# Mutating a nanobody against a MazEF toxin

The target is the mRNA-degrading endonuclease toxin of a MazEF toxin-antitoxin module from Streptomycetaceae.

Target sequence: MTEIQRGSVWRVPTVGRDRTVLVVQHNAVIKHHPGGVACLIIQEVEDARDTLLTVVIEEPVRGAVMASDGHQFRPLRFEQGKCLGYLSAEDMERVNTALRAALDL

Starting nanobody, numbered sequentially rather than by an antibody scheme: QVQLQESGGGLVQAGGSLRLSCAASGGTISSYTMGWFRQAPGKEREFVAASNWLLDGTYYADSVRGRFTISRDNAKNTVYLEMNSLKPEDTAVYYCAAAGPFAPGIRRPESLDFWGQGTQVTVSS

A model of the two together, with the target as the first chain:
């Protein structure tokens, strides 16, 4: 299985439908975490609310990363899913900025 | 459910140093945002420090910045607070606390879901 890493984009099976998600969990945690992997949902741009916490990306897929909508997915979900690629460093920094705002840090 | 136990408190002279430990069981600290709070007699519980590793960040109250350091040891499932240049006003019960990785407003005590029992730190003049 492709390694789960921060900044990777995956299509994962969930109840009812597949989801496109961005991994935001720190890699050191993924390596030793027995539970869930922290992710943000990527929605279709036309379906996403246009807020200051929404990050529109073009690669590896066109979509809207929702920094206000975090979820954890078990590693098994990724084994049954597919890695679609990685965000650029520039796009990940935009996501990090949105996460700081969403977490009120 | 994660359970937290603080240790390392005690009596120390002003200018001294102390390291607090927070051992976790029933859950892995890597699944949580971890924080330290303190409460002096007659005062409200206040934020001291936090570690949020989605962003690989540490955060400090202004009153302790530069003197206190939060750190983690994932292999030991333990969070530390290293306190240097201690002052009498640092005297308080210190609490370890945890919340999910996406919990907002972690500086506020009401945003934390799990709490330890506390360890007393007393700084004498």
């Amino acid at each position: 299985m492709t390694e789960i890493q921060r900044g990777s984009v995956w299509r994962v099976p969930t109840v009812g439908r597949d989801r496109t998600v961005l991994v935001v969990q720190h890699n050191a945690v993924i390596k030793h975490h027995p539970g869930g992997v922290a992710c943000l949902i990527i929605q279709e741009v036309e379906d996403a609310r246009d807020t200051l916490l929404t990050v529109v990306i073009e690669e590896p897929v066109r979509g809207a990363v929702m920094a206000s909508d975090g979820h954890q997915f078990r590693p098994l979900r990724f084994e049954q899913g597919k890695c679609l690629g990685y965000l650029s460093a520039e796009d990940m920094e935009r996501v990090n900025t949105a996460l700081r705002a969403a977490l009120d840090l | 459910q994660v359970q937290l136990q603080e240790s390392g408190g005690g009596l120390v002279q002003a200018g001294g140093s102390l390291r607090l430990s927070c051992a976790a069981s029933g859950g892995t600290i890597s699944s949580y945002t971890m924080g330290w709070f303190r409460q002096a007699p007659g005062k409200e519980r206040e934020f001291v420090a936090a570690s949020n590793w989605l962003l690989d960040g540490t955060y400090y109250a202004d009153s302790v910045r530069g003197r206190f350091t939060i750190s983690r040891d994932n292999a030991k499932n333990t969070v530390y607070l290293e306190m240097n240049s201690l002052k009498p006003e640092d005297t308080a019960v210190y609490y370890c606390a945890a919340a999910g990785p996406f919990a907002p407003g972690i500086r506020r005590p009401e945003s934390l879901d799990f709490w330890g029992q506390g360890t007393q730190v007393t700084v004498s003049s």

Every structure and binding outcome described here is computed, not measured.

## 1. Phe102Tyr

Mutating phenylalanine 102 to tyrosine in the binder's CDR3 is predicted to impair binding severely. Phe102 rests against target Val24, Ala38, Leu40, Gly70 and His71, whereas the mutant cannot be placed reliably on the target. Tyrosine adds only a hydroxyl, which may be costly to bury in this largely nonpolar patch. The starting nanobody remains the parent sequence, on which the next design is built.

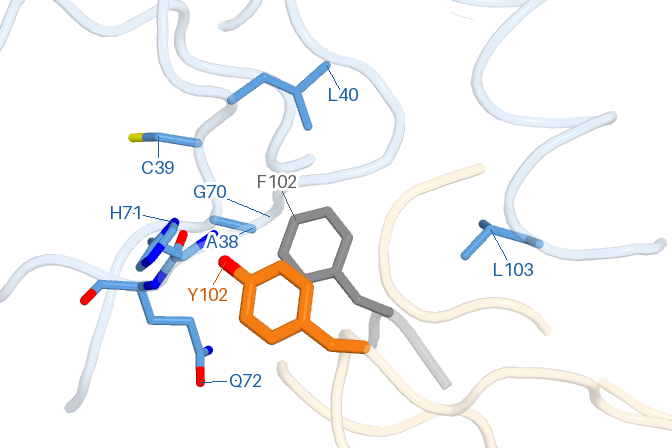
Phe102Tyr is overlaid on the parent's pose near target Ala38, Leu40, Gly70 and His71, with the old side chain gray, the new one orange and target residues blue. These views use one predicted model apiece and draw its polar contacts as dashes; some don't hold up in repeat predictions, and the text doesn't count them.

## 2. Thr28Met, Ala103Tyr and Pro104Tyr

This design combines threonine 28 to methionine in CDR1 with alanine 103 to tyrosine and proline 104 to tyrosine in CDR3, and it greatly underperforms in silico. In the parent, Thr28 has no consistent target contact, Ala103 grazes target Leu103, and Pro104 packs against that same leucine. No dependable binding mode emerges for the mutant. Two bulky rings may crowd the loop, or losing proline may loosen it, but the effects cannot be separated.

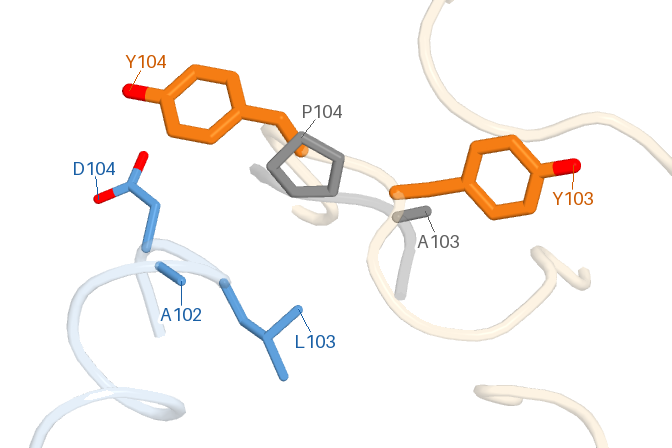
Pro104Tyr and Ala103Tyr are overlaid on the parent's pose beside target Ala102, Leu103 and Asp104.

## 3. Asn52Val, Pro101Met and Phe102Trp

Together, asparagine 52 to valine in CDR2 and proline 101 to methionine and phenylalanine 102 to tryptophan in CDR3 are expected to enhance affinity. Asn52 only brushes target Leu103, while Val52 packs against target Leu105. Met101 settles against target Gln72, which the proline hardly reaches. Trp102 retains target Ala38, Leu40 and Gly70, though not Val24 or His71 in this model.

Better packing at positions 52 and 101 could explain the gain, but no mutation can be credited alone. The patch around binder position 102 evidently accepts a larger ring, suggesting that tyrosine's difficulty is its hydroxyl rather than its size. This design becomes the parent sequence.

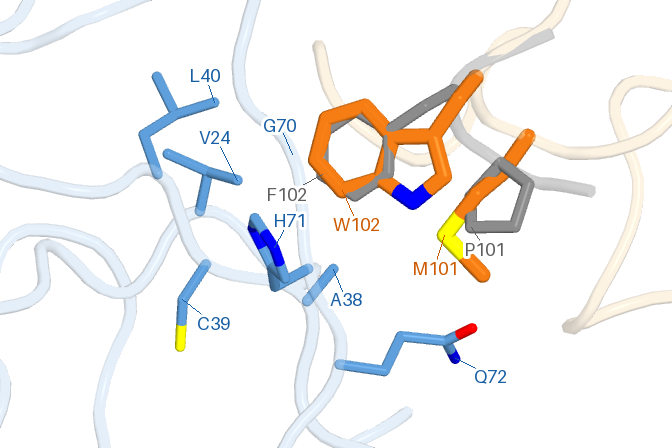
Phe102Trp and Pro101Met appear with target Val24, Ala38, Leu40, Gly70 and Gln72.

## 4. Trp53Leu, Leu54Ile and Gly105Arg

Changing tryptophan 53 to leucine and leucine 54 to isoleucine in CDR2, along with glycine 105 to arginine in CDR3, is predicted to strengthen binding. Leu53 keeps the tryptophan's contact with target His26 but gives up Val29. Ile54 preserves a backbone hydrogen bond to target Arg6 and adds packing against target Leu103. Arg105 maintains the main-chain hydrogen bond with that leucine and now lies against target Asp104. Binder Met101 also gains contact with target Gln25.

The benefit plausibly comes from adding side-chain contacts while preserving backbone bonds, and arginine's charge suits an acidic neighbor. All three mutations are carried forward.

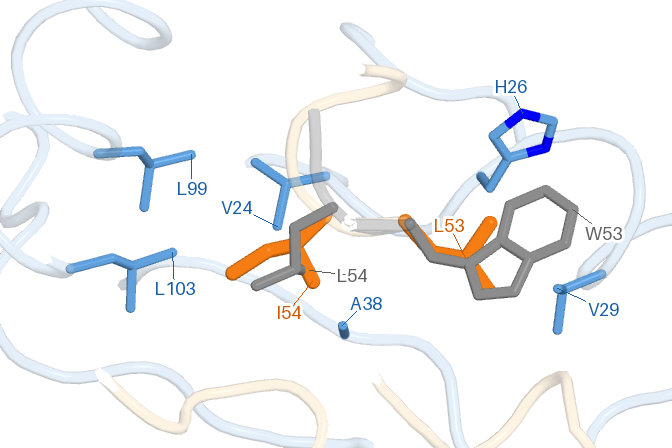
Leu54Ile and Trp53Leu are shown among target Val24, His26, Val29 and Leu103.

## 5. Ser31Tyr

Serine 31 to tyrosine, in CDR1, is predicted to be deleterious. Ser31 has no stable partner, whereas Tyr31 lies against target Gly35 and Gly36 and hydrogen-bonds to the Gly35 backbone. Binder Leu55 also picks up target Leu105. These added contacts do not explain the loss, and Ser31 stays.

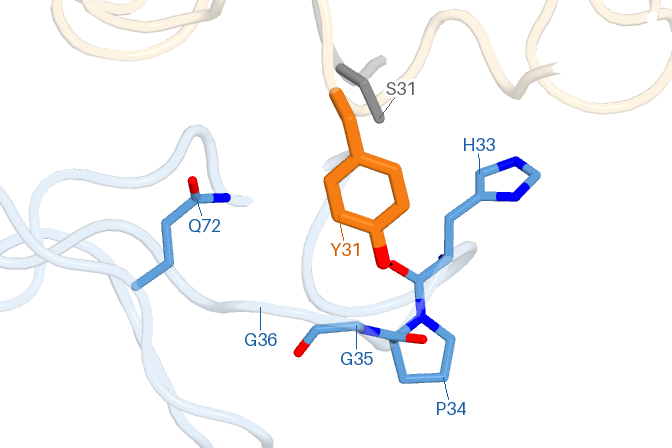
Ser31Tyr is drawn beside target His33, Pro34, Gly35 and Gly36.

## 6. Ile54Tyr, Leu55Ser and Arg105Asn

With isoleucine 54 to tyrosine, leucine 55 to serine and arginine 105 to asparagine, binding is predicted to weaken sharply. In the parent sequence, Ile54 contacts target Arg6 and Leu103, Leu55 lies against the target's helical Asn96, Leu99 and Arg100, and Arg105 engages target Leu103 and Asp104. The mutant's placement is too uncertain to assign contacts. Replacing two aliphatic CDR2 residues with a bulky ring and a small polar group probably disrupts hydrophobic packing, though the CDR3 mutation may contribute too.

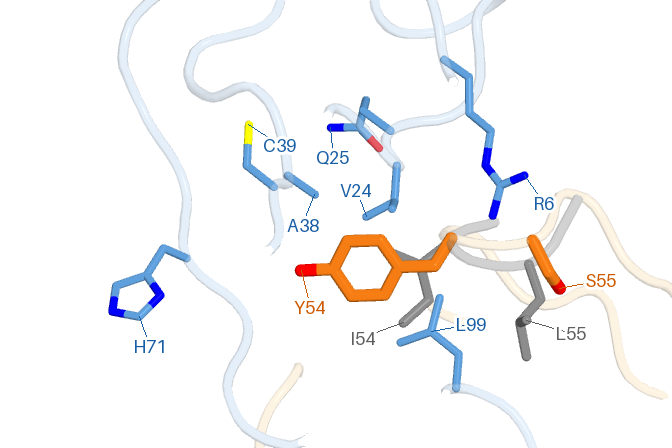
Ile54Tyr and Leu55Ser are superimposed on the parent's pose near target Arg6, Val24, Ala38 and Leu99.

## 7. Arg107Leu

In CDR3, arginine 107 to leucine is expected to reduce affinity. Either side chain only skims target Leu105, and binder Leu55 gains contact with target Leu103, so the contacts offer no clear cause. The parent sequence keeps its arginine.

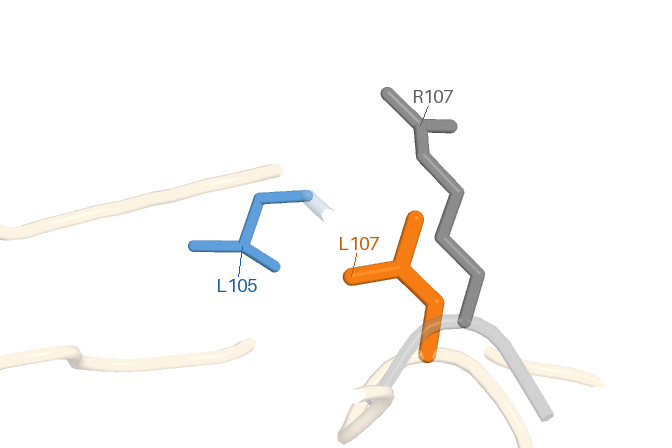
Arg107Leu is shown with target Leu105.

## 8. Asp56Leu

The design carrying aspartate 56 to leucine in CDR2 underperforms in silico. Asp56 both packs against target His26 and hydrogen-bonds to it, while leucine can only pack. Binder Ile54 gains target Leu99, but Ser30 loses target Val29 and Leu53 loses target His26. This polar part of the target seems to suit a carboxylate better than a hydrocarbon.

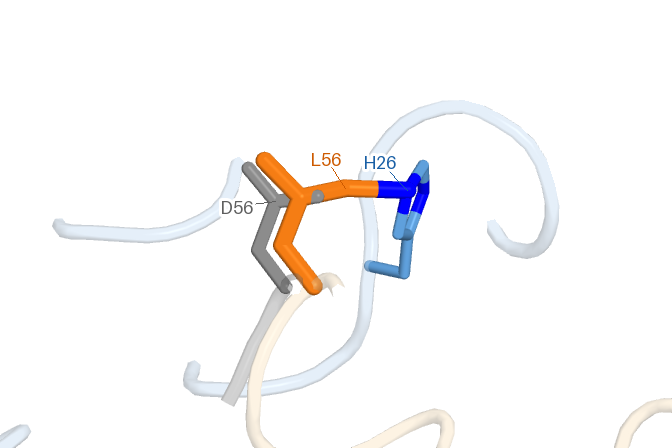
Asp56Leu appears next to target His26.

## 9. Asp56Tyr

At the same position, aspartate 56 to tyrosine is predicted to impair binding. The ring lies against target Arg6 and His26 without the aspartate's hydrogen bond. Binder Leu53 trades its packing against His26 for a main-chain hydrogen bond, and Ile54 loses target Leu103. A broader contact surface apparently does not make up for the acidic group, and Asp56 is retained.

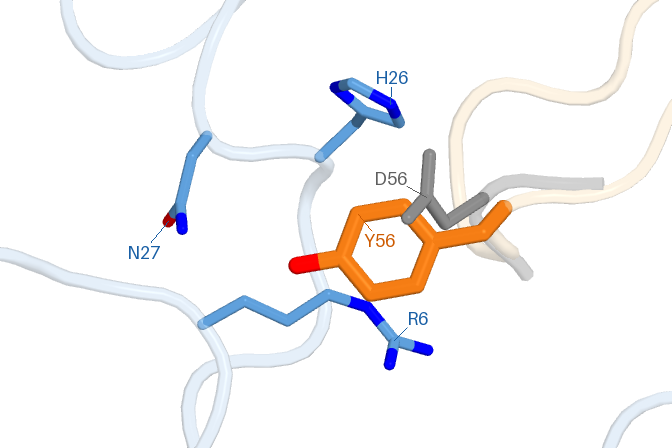
Asp56Tyr is drawn with target Arg6, His26 and Asn27.

## 10. Leu53Arg, Asp56Leu and Arg105Tyr

Combining leucine 53 to arginine, aspartate 56 to leucine and arginine 105 to tyrosine is expected to reduce affinity greatly. The parent uses Leu53 and Asp56 to hold target His26, and Arg105 to engage target Leu103 and Asp104. The mutant yields no trustworthy complex. Leu56 is already unfavorable alone, and altering two contact regions at once may compound its cost.

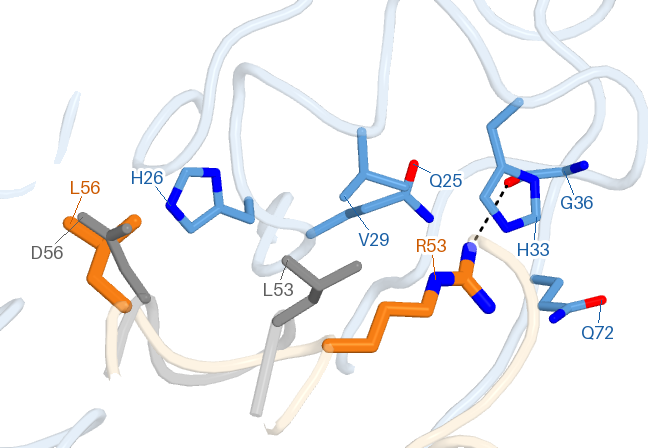
Leu53Arg and Asp56Leu are shown near target Gln25, His26, Val29 and Gly36.

## 11. Ser30Ala, Asp56Gln and Ala103Pro

Serine 30 to alanine, aspartate 56 to glutamine and alanine 103 to proline, one in each CDR, are jointly predicted to weaken binding. Binder position 30 shifts from target Val29 to His33. Gln56 touches target Arg6 and His26 but lacks the hydrogen bond to the histidine. Pro103 packs against target Leu103 as Pro104 loses that contact, and binder Ile106 gains a main-chain hydrogen bond to the same leucine. Losing the charge at position 56 is a plausible cause, although this design does not isolate it.

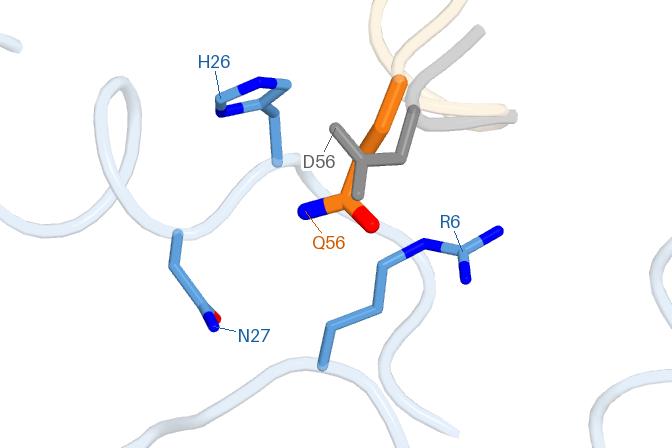
Asp56Gln appears alongside target Arg6, His26 and Asn27.

## 12. Ser30Asp, Leu55Glu and Asp56Gly

A design with serine 30 to aspartate, leucine 55 to glutamate and aspartate 56 to glycine underperforms the parent sequence in silico. Asp30 still meets target Val29. Glu55 forms a salt bridge with target Arg100 but gives up the leucine's packing against Asn96 and Leu99, while Gly56 scarcely reaches target His26.

Elsewhere, binder Ile54 gains target Leu99, Asn74 meets target His32, and Arg107 hydrogen-bonds to the backbone of target Leu105. These gains and the salt bridge seem insufficient to replace what Leu55 and Asp56 provide.

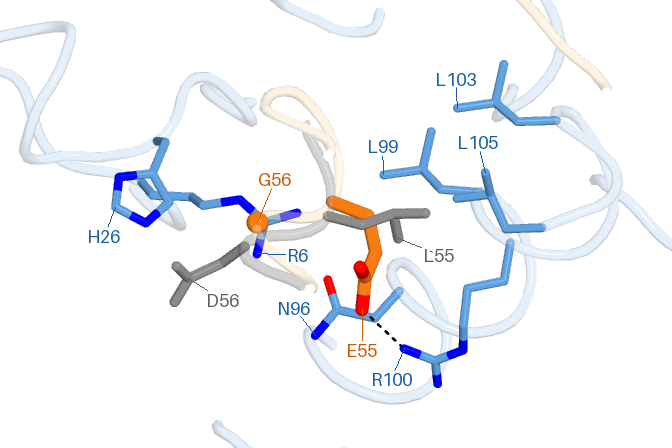
Leu55Glu and Asp56Gly are drawn with target His26, Asn96, Leu99 and Arg100.

## 13. Leu53Arg

On its own, leucine 53 to arginine is predicted to be roughly neutral. Where Leu53 simply rests against target His26, Arg53 packs against target Gln25 and Val29. It also hydrogen-bonds to Gln25 and the backbones of target Pro34 and Gly36, and its main chain bonds with that of His26.

Binder Asp56, Met101 and Trp102 add contacts with target His26, Gln72 and His71, respectively. However, Ser30 loses target Val29, Val52 loses target Leu105, and Ile54 loses its bond to target Arg6. Gains and losses may cancel, and Leu53 stays. Arg53 alone therefore does not account for the outcome of design 10.

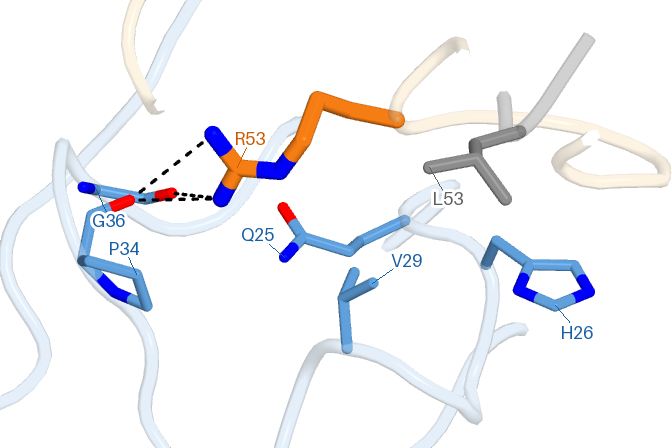
Leu53Arg is shown among target Gln25, His26, Val29, Pro34 and Gly36.

## 14. Gly57Ala

Mutating glycine 57 to alanine in CDR2 is predicted to improve binding. Neither residue contacts the target consistently, so any explanation is indirect. Alanine restricts the backbone more than glycine does and may steady the neighboring binder residues 52 to 56. Ala57 joins the parent sequence.

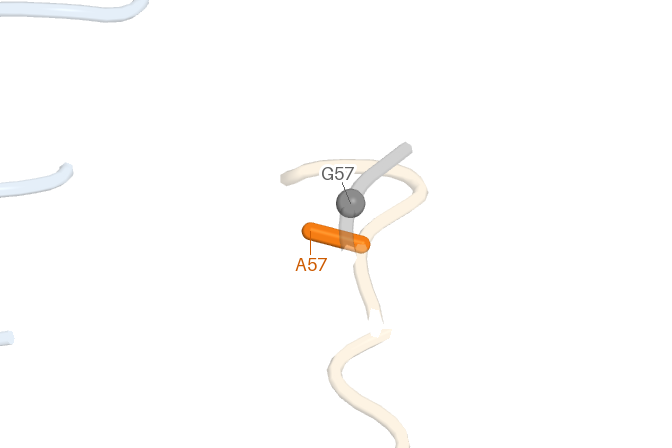
Gly57Ala is shown with no target residue close enough to draw.

## 15. Ile106Val

Predicted affinity hardly changes with isoleucine 106 to valine in CDR3. Ile106 packs against target Leu105, which the shorter valine only grazes. Binder Leu55 meanwhile gains target Leu103, possibly offsetting the loss. The parent keeps Ile106.

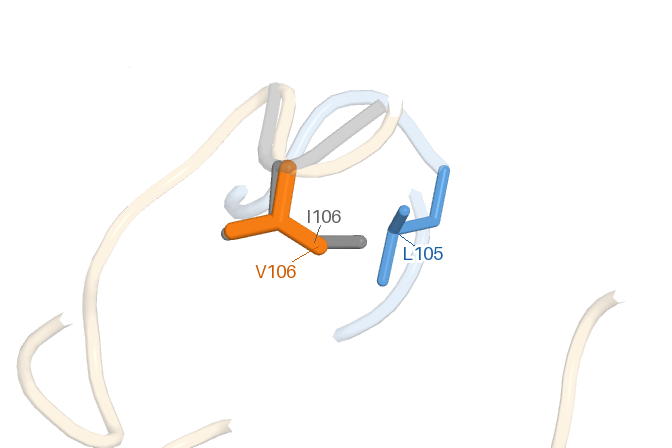
Ile106Val appears beside target Leu105.

## 16. Ser30Leu, Ile54Val and Asp56Glu

With serine 30 to leucine, isoleucine 54 to valine and aspartate 56 to glutamate, the design performs about as well as its parent in silico. Leu30 keeps target Val29 and adds packing and a backbone hydrogen bond to target His33. Val54 still bonds to target Arg6 but packs against Leu99 instead of Leu103. Glu56 lies against target Arg6 and His26, and its hydrogen bond goes to the backbone of target Asn27 instead of to the histidine.

This suggests that negative charge at position 56 matters more than one particular bond, although the accompanying mutations could mask a cost. None is carried forward.

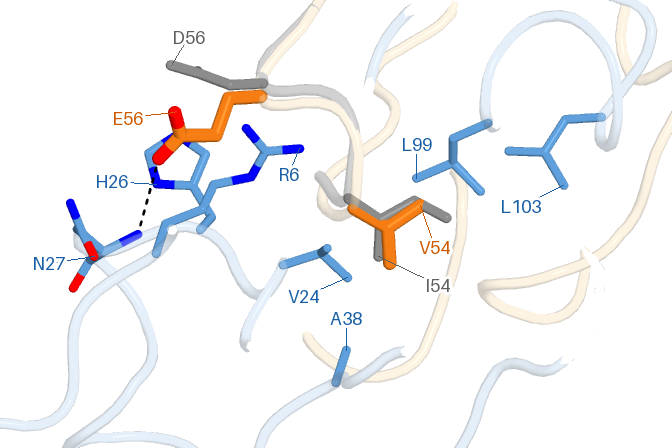
Ile54Val and Asp56Glu are drawn with target Arg6, His26, Asn27, Leu99 and Leu103.

## 17. Ala103Thr

Alanine 103 to threonine, in CDR3, is predicted to be essentially neutral. Both residues make only glancing contact with target Leu103, so the added hydroxyl and methyl groups appear to find little to engage. Ala103 remains.

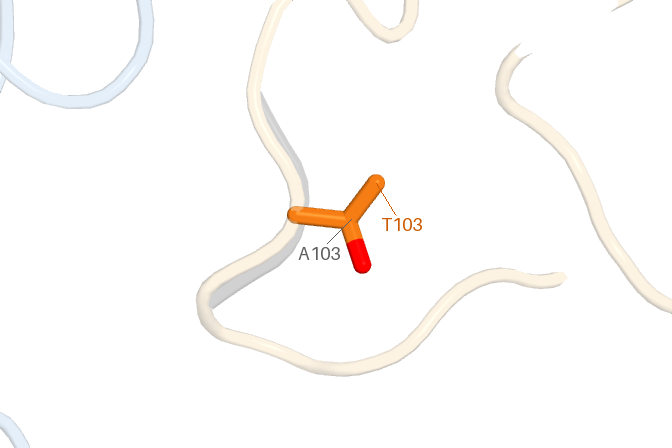
Ala103Thr is shown without target residues, as none is near enough to draw.

## The resulting nanobody and the target's preferences

Design 14 is the best overall and is predicted to bind far better than the starting nanobody, with moderate confidence in its modelled interface. It carries Val52, Leu53, Ile54, Ala57, Met101, Trp102 and Arg105.

Final sequence: QVQLQESGGGLVQAGGSLRLSCAASGGTISSYTMGWFRQAPGKEREFVAASVLILDATYYADSVRGRFTISRDNAKNTVYLEMNSLKPEDTAVYYCAAAGMWAPRIRRPESLDFWGQGTQVTVSS

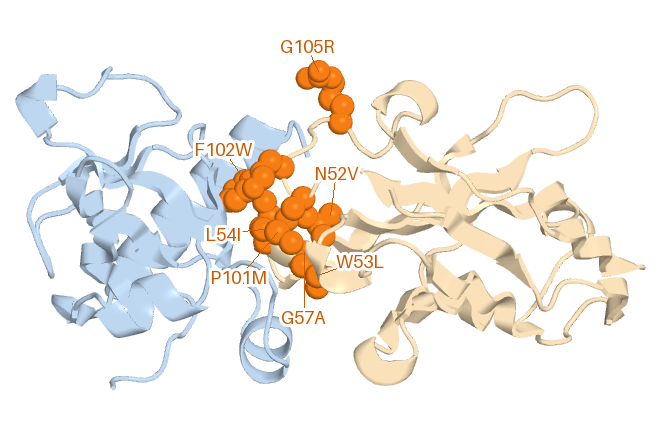
The final complex shows the target in pale blue and the binder in pale orange, with side chains that differ from the start as orange spheres.

The predictions favor a largely hydrophobic interface carried by CDR2 and CDR3. Binder position 102 suits an aromatic ring without a hydroxyl, with tryptophan covering target Val24, Ala38, Leu40 and Gly70 in the final model. Aliphatic residues suit position 54, against target Leu103, and position 55, against target Asn96, Leu99 and Arg100. Binder Val52, Tyr59 and Ile106 gather around target Leu105, while Pro104 meets target Leu103 and Met101 meets target Gln25.

Among polar features, the models favor an acidic residue at position 56 beside target His26, and backbone hydrogen bonds from position 54 to target Arg6 and from position 105 to target Leu103. Arginine at 105 fits beside target Asp104, though its benefit is seen only in combination. Alanine at 57 and arginine at 107 are preferred despite little or no direct contact.

The predictions disfavor tyrosine at binder position 31 or 102, uncharged replacements at 56, and the combinations that make position 55 polar or put bulky rings at 103 and 104. Extra contacts alone are no assurance of stronger predicted binding.